Engineer: The target is a DUF4430 domain-containing protein: MAANIVQIKIYADPTNPNPTQVLPDVPWFAGITVLQAMIIGEAMNPSNFTFRVEYRSIYGAQIDSIDGTTDGATANCYWLLWINGNESSVGASEAILFEDLNNQTALVEWKYMDVSTMQSKSVNLKTAAP

The starting binder is this antibody Fv: VH: QVQLQESGPGLVKPSETLSLTCTVSGFSISDYPWHWVRQAPGKGLEWLGVIRYSGVAYYNTPFTSRLTISVDTSKNQFSLKLSSVTAADTAVYYCARVRYFALDHWGQGTLVTVSS VL: EIVLTQSPDFQSVTPKEKVTITCRASQSIREGLHWYQQKPDQSPKLLIKHATTLQSGIPSRFSGSGSGTDFTLTINSLEAEDAATYYCQQTYNEPLTFGQGTKLEIK

Folding the sequences together gives this model.
């Protein structure tokens, strides 16, 4: 009855409360991961959206570049993941999106943040070498 | 200084192929999708298509049979070929970079006239 | 294909006036609407992305609003250099499409 979607918001400047980019809605299905949602988002928007994946992390596949902004290109800045407002403790390939029962939307937020002074679950995911 | 620059012949005969190259400086062509947009004299903007660094291109529907967009990453260039041109293809042709879903850098444009 | 219809096609305005330009989409495009300015014999320039977000380096007199099907570009206290043609563009669905343009002349 109700439509289920994944909404993906990109914050290349997380000090701005407005996202730098919001993808058109991605179809949700049971068991969809963040990585699958990103792949579908790129396939639906090939003119405007690109991202890259680092597969060598022990925490699973990591999104390491979005629209030309790359992990470490700005010193200590990395793409960090929030799901339904909560910081992710796993990489994109391991993060399963459950629907938000109130809005019927799974929310994915990517934030390009300086991690040098952060206390963050995500920092280990980005700084771990294979 | 110049970040995107269109180049190619400004005059093309009907039924021939229009060929343009966009040279990109200051950015790696591999970091973004790249667009072609045209504007007939006195008319609005018309999206032609896009190329990704992988060499995969996507075209606006009226152009799918005549338009080829290609990329040469070693030269940091991408190109447009439009076959079987007519006077209706006379336009200023722009190359552009997309970032965050918007075309934030445009070339200066080059007028291509289709005339015998 | 999503059709964008701008209004008005043409408007003559006096400097310091507030100017409103509209763009209507043939179906919902959420926030996937962008505004460009094109001065005579120049390339288009991005003004506003995602309906409301002002591009870096664009004067604060420009603002955008709207979502879904109805969008507005507003120029508060128009300057003489704002004489141009303004285009909306959508990126919600391919093919990407532009509005037909709104030409502003300044007296």

Where do they meet?

Analyst: Mainly along target residues T20 to D25, helical E42, the N45 to T50 loop, and I66 to T69. Numbering is sequential along each chain, and binder residues carry VH or VL. All structures are predicted, and the outcomes are computed from them, not measured.

Engineer: Each step alters the template, the best design so far. What does VH F101R do?

Analyst: Predicted affinity decreases sharply. In CDR-H3, the phenylalanine nestles among target Q21, L23, P24, N45, N48 and F49. A charged side chain probably suits this partly nonpolar pocket poorly, though the variant has no reliable pose.

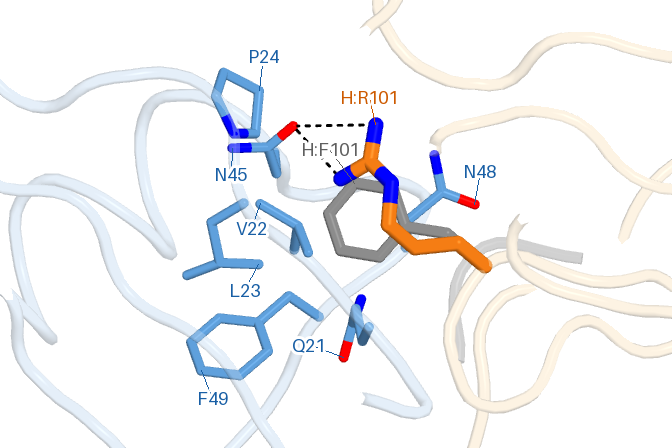
VH F101R near target L23, P24, N48 and F49, with the old side chain gray, the new one orange and target residues blue. Here and below, any dashes link polar atoms that lie close in one sampled model; the discussion ignores those that don't recur across predictions.

Engineer: And VL Y92V?

Analyst: It brings a large decrease in predicted affinity. This CDR-L3 tyrosine rests against target P24, and aromatic rings pair well with proline. Valine's placement is uncertain, but it may be too short to cover that surface.

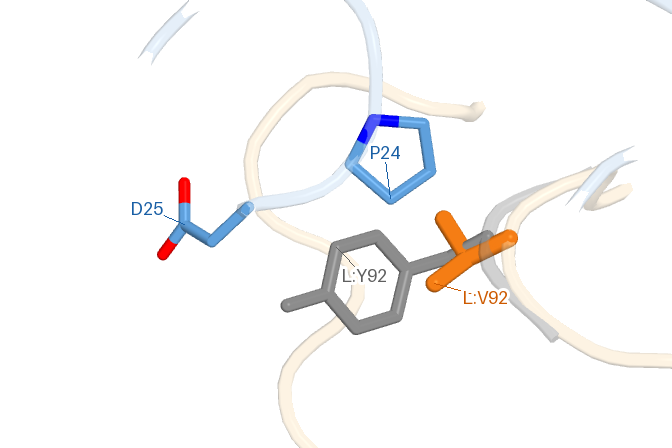
VL Y92V overlaid on the template's pose, beside target P24 and D25.

Engineer: What about VL H50V?

Analyst: Predicted affinity falls steeply. The CDR-L2 histidine hydrogen-bonds to the backbone of target T20 and leans on Q21. Valine's side chain cannot hydrogen-bond, a plausible cause, although its own contacts are unresolved.

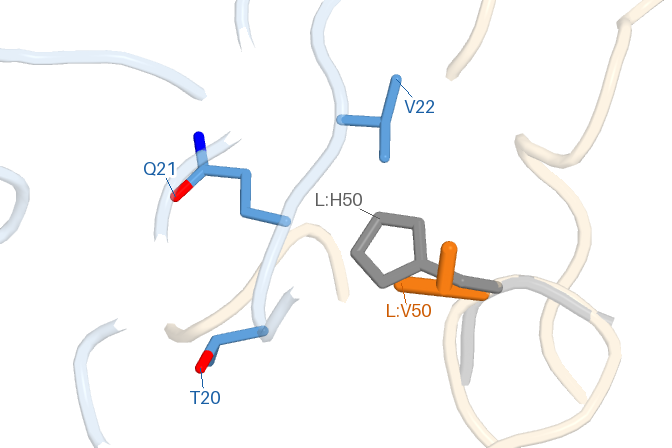
VL H50V overlaid on the template's pose, with target T20, Q21 and V22.

Engineer: How does VH D31L + VH F101D fare?

Analyst: Predicted affinity decreases. VH D31 in CDR-H1 only grazes target T50, R52, D67 and G68, whereas VH F101 fills the pocket. Putting charge there is the likelier problem, but the replacements come together and the pose is uncertain.

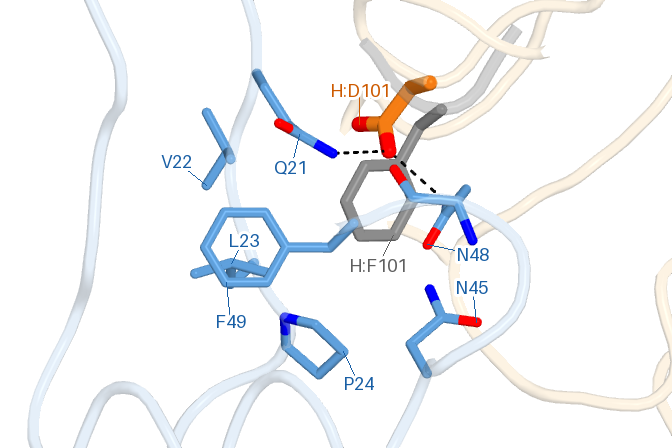
VH F101D among target Q21 to P24, N45, N48 and F49.

Engineer: And VH Y32Q + VH H35Y, both in CDR-H1?

Analyst: The predicted decrease in affinity is large. The original tyrosine lies against target D67 and G68, while the histidine touches S47 and bonds to its backbone. Lost packing or crowding near S47 could be responsible; no dependable structure distinguishes them.

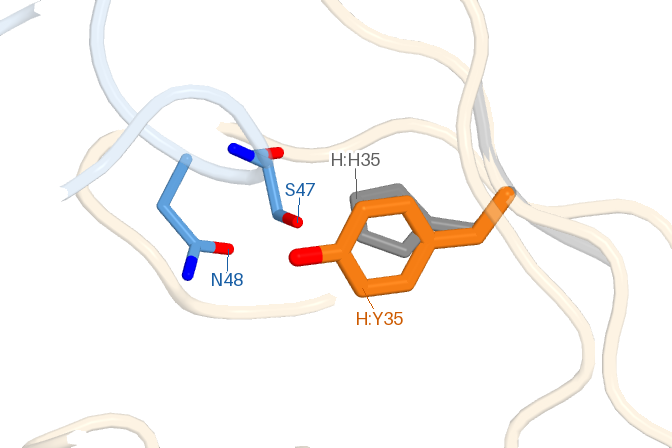
VH H35Y superimposed on the template's pose, beside target S47 and N48.

Engineer: What happens with VH R52S?

Analyst: Predicted affinity decreases greatly. This CDR-H2 arginine lies against target E42 and P46, forms a salt bridge with E42, and hydrogen-bonds to T50 and the backbones of P46 and F49. Serine cannot be placed confidently, but presumably lacks the reach and charge for that network.

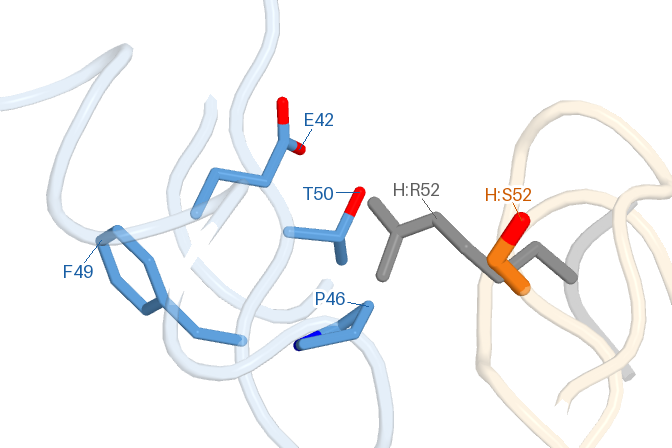
VH R52S overlaid on the template's pose, with target E42, P46, F49 and T50.

Engineer: How about VH R99K + VL Y92L?

Analyst: Expected affinity drops far below the template's. The CDR-H3 arginine hydrogen-bonds to target T69. Lysine keeps its charge but changes the bonding geometry, while leucine removes the ring beside target P24. Either could matter, and the new contacts are unclear.

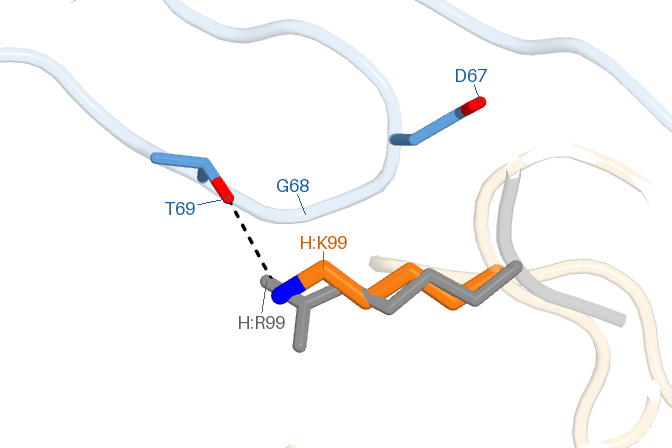
VH R99K beside target D67, G68 and T69.

Engineer: And VH R99A alone?

Analyst: Predicted affinity again decreases sharply. Although the pose is unreliable, alanine offers no polar group to target T69 or its neighbours, suggesting this position needs a side chain that can reach and bond to that loop.

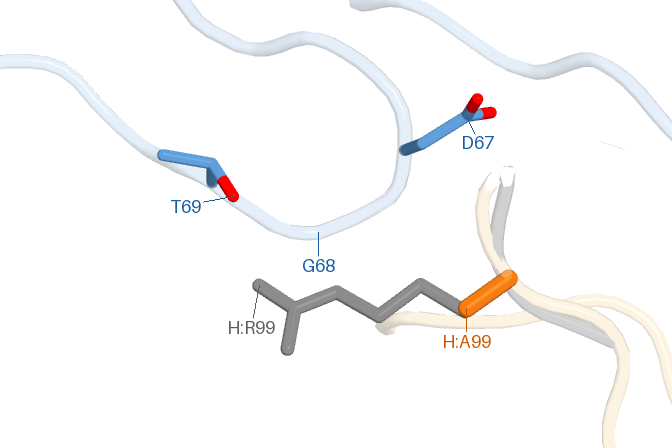
VH R99A superimposed on the template's pose, with target D67 to T69.

Engineer: What does VL L96R do?

Analyst: Predicted affinity increases, and this variant becomes the template. The CDR-L3 leucine only brushes target S47 and N48, whereas arginine hydrogen-bonds to N48. A long donor seems better matched to this polar loop. Other hydrogen bonds appear too: VH Y100 to the target I66 backbone, the VH F101 backbone to that of N48, and the VL T91 backbone to N48.

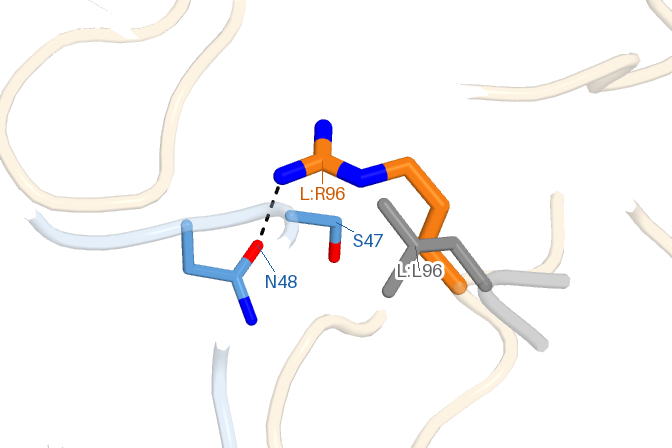
VL L96R beside target S47 and N48.

Engineer: From that template, what about VL E94A?

Analyst: There is a steep decrease in predicted affinity. The CDR-L3 glutamate sits against target P46 and hydrogen-bonds to S47, its backbone, and N48. Losing the carboxylate probably loosens the hold on this loop, though alanine's position is uncertain.

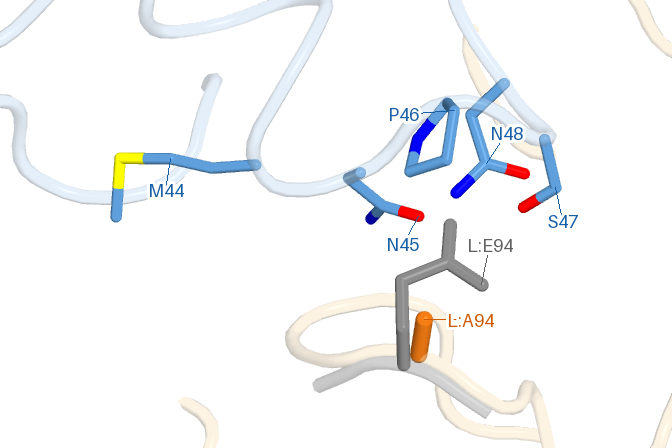
VL E94A alongside target M44 to N48.

Engineer: And VH F101R + VL R96W?

Analyst: Predicted affinity decreases heavily, and no trustworthy pose emerges. The pair removes the pocket-filling ring and the arginine bonded to target N48. VH F101R is unfavorable alone in the starting design, so tryptophan's share is unknown.

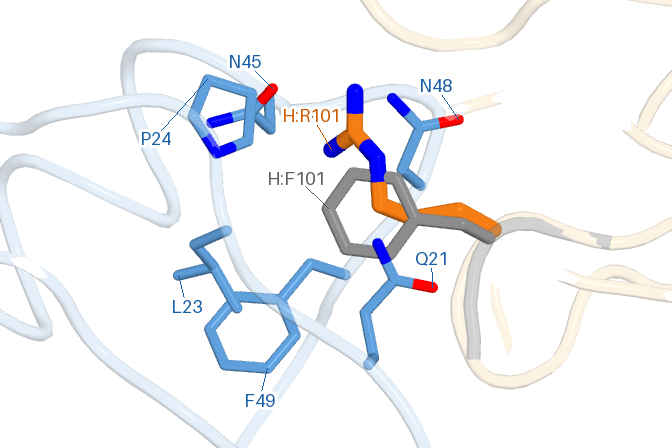
VH F101R overlaid on the template's pose, near target L23, P24, N48 and F49.

Engineer: What comes of VH V50Y + VH Y100N?

Analyst: A large decrease in expected affinity. The CDR-H2 valine touches target S47. The CDR-H3 tyrosine covers target A12, T20 and D67, with hydrogen bonds to I66, D67 and T69. Added bulk may crowd the first site and asparagine may underfill the second, but the new arrangement is unresolved.

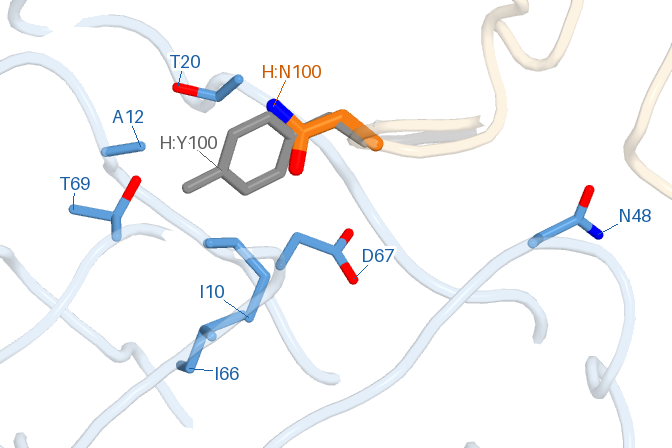
VH Y100N overlaid on the template's pose, near target A12, T20, I66, D67 and T69.

Engineer: How does VH R52A + VH R99G compare?

Analyst: Predicted affinity is far lower. These replacements remove the side chain that bridges to target E42 and the one now bonding to T69 and the D67 backbone. The pose is uncertain, but the result agrees with the earlier steps shortening each arginine separately.

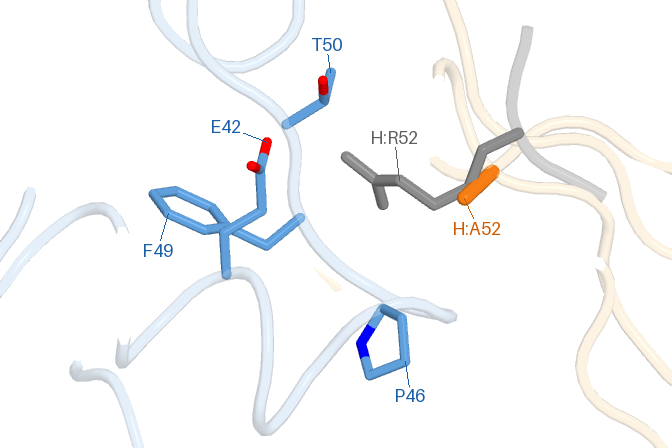
VH R52A superimposed on the template's pose, with target E42, P46, F49 and T50.

Engineer: And VH R99Q + VL G32F?

Analyst: Predicted affinity increases greatly, and both replacements enter the template. Glutamine gives up the bond to target T69, but keeps the one to the D67 backbone and settles against that residue. In CDR-L1, glycine makes no steady contact, whereas phenylalanine covers target L23 and P24, plausibly burying nonpolar surface. Meanwhile, VH Y100 loses its hydrogen bonds to target I66 and D67, and VH F101 its backbone bond to N48, so those appear dispensable. Neither replacement is seen alone, so the gain belongs to the pair.

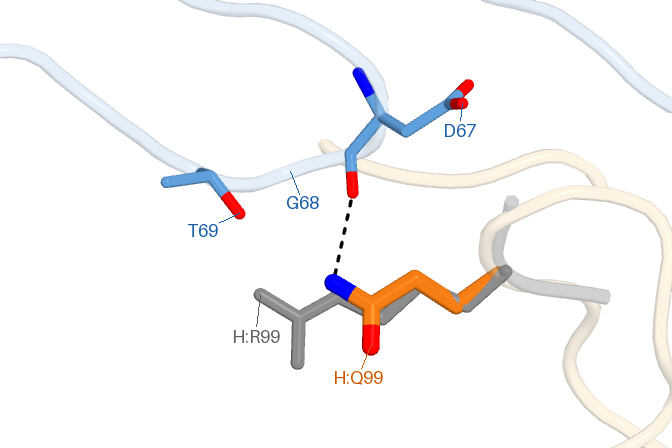
VH R99Q beside target D67, G68 and T69.

Engineer: What about VH F101Y?

Analyst: Predicted affinity decreases sharply. Phenylalanine still occupies the pocket lined by target L23, P24 and F49, and tyrosine adds only a hydroxyl. Without a reliable pose this is inference, but the arginine, aspartate and tyrosine variants all fit a pocket that disfavors added polarity.

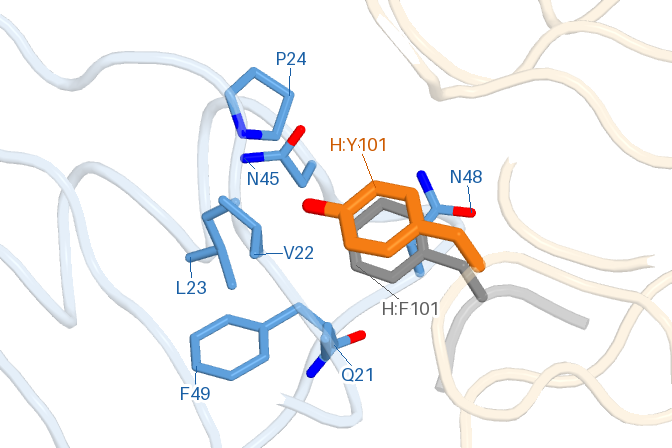
VH F101Y among target Q21 to P24, N45, N48 and F49.

Engineer: And VH R52Y?

Analyst: That step gives a large predicted decrease in affinity. Tyrosine's contacts are uncertain, but it cannot replace the salt bridge to target E42 and is unlikely to bond to both the P46 and F49 backbones. As with serine, arginine's charge and donors are probably missed.

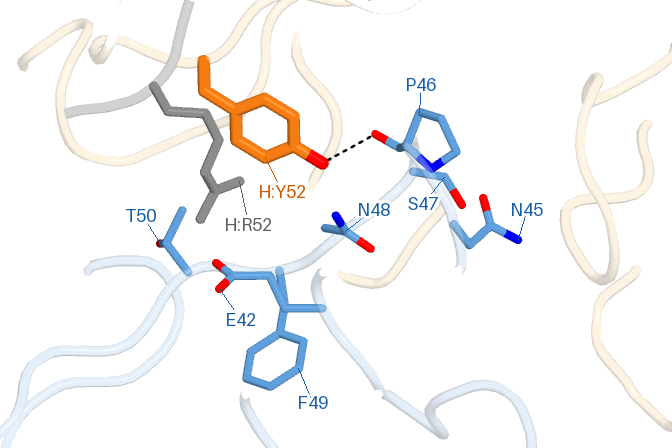
VH R52Y near target E42 and N45 to T50.

Engineer: Which design ranks best overall?

Analyst: The one carrying VH R99Q + VL G32F + VL L96R. Its predicted affinity is far above the start's, with moderate confidence in the modelled interface. Its sequence is: VH: QVQLQESGPGLVKPSETLSLTCTVSGFSISDYPWHWVRQAPGKGLEWLGVIRYSGVAYYNTPFTSRLTISVDTSKNQFSLKLSSVTAADTAVYYCARVQYFALDHWGQGTLVTVSS VL: EIVLTQSPDFQSVTPKEKVTITCRASQSIREFLHWYQQKPDQSPKLLIKHATTLQSGIPSRFSGSGSGTDFTLTINSLEAEDAATYYCQQTYNEPRTFGQGTKLEIK

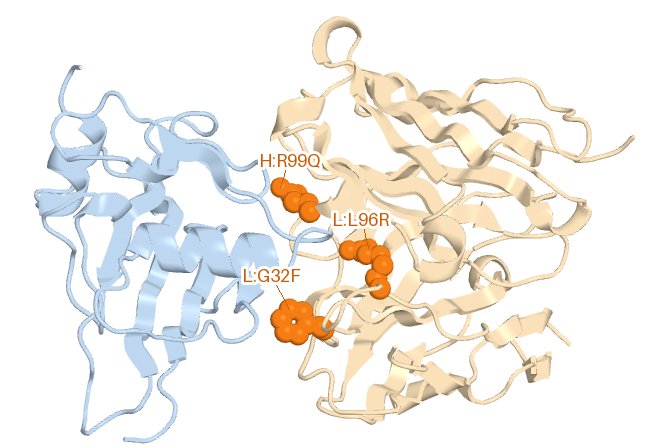
The whole final complex, with the target pale blue, the binder pale orange and side chains differing from the start as orange spheres.

Engineer: So what does this target want from a binder?

Analyst: The predictions favor aromatic cover around target L23 and P24, from VH F101, VL Y92 and VL F32. Around target S47 and N48, they favor hydrogen-bonding partners, namely VH H35, VL E94 and VL R96, with VH R52 pairing with target E42. VH Y32, VH Q99 and VH Y100 supply rings and polar groups to the target's D67 loop, while VL H50 bonds to Q21. The support for VH Q99 and VL F32 is joint, and several other positions change only in pairs.

The predictions argue against charge or a hydroxyl at VH 101, giving up arginine at VH 52, removing the ring at VL 92, and putting small nonpolar side chains at VH 99, VL 50 or VL 94.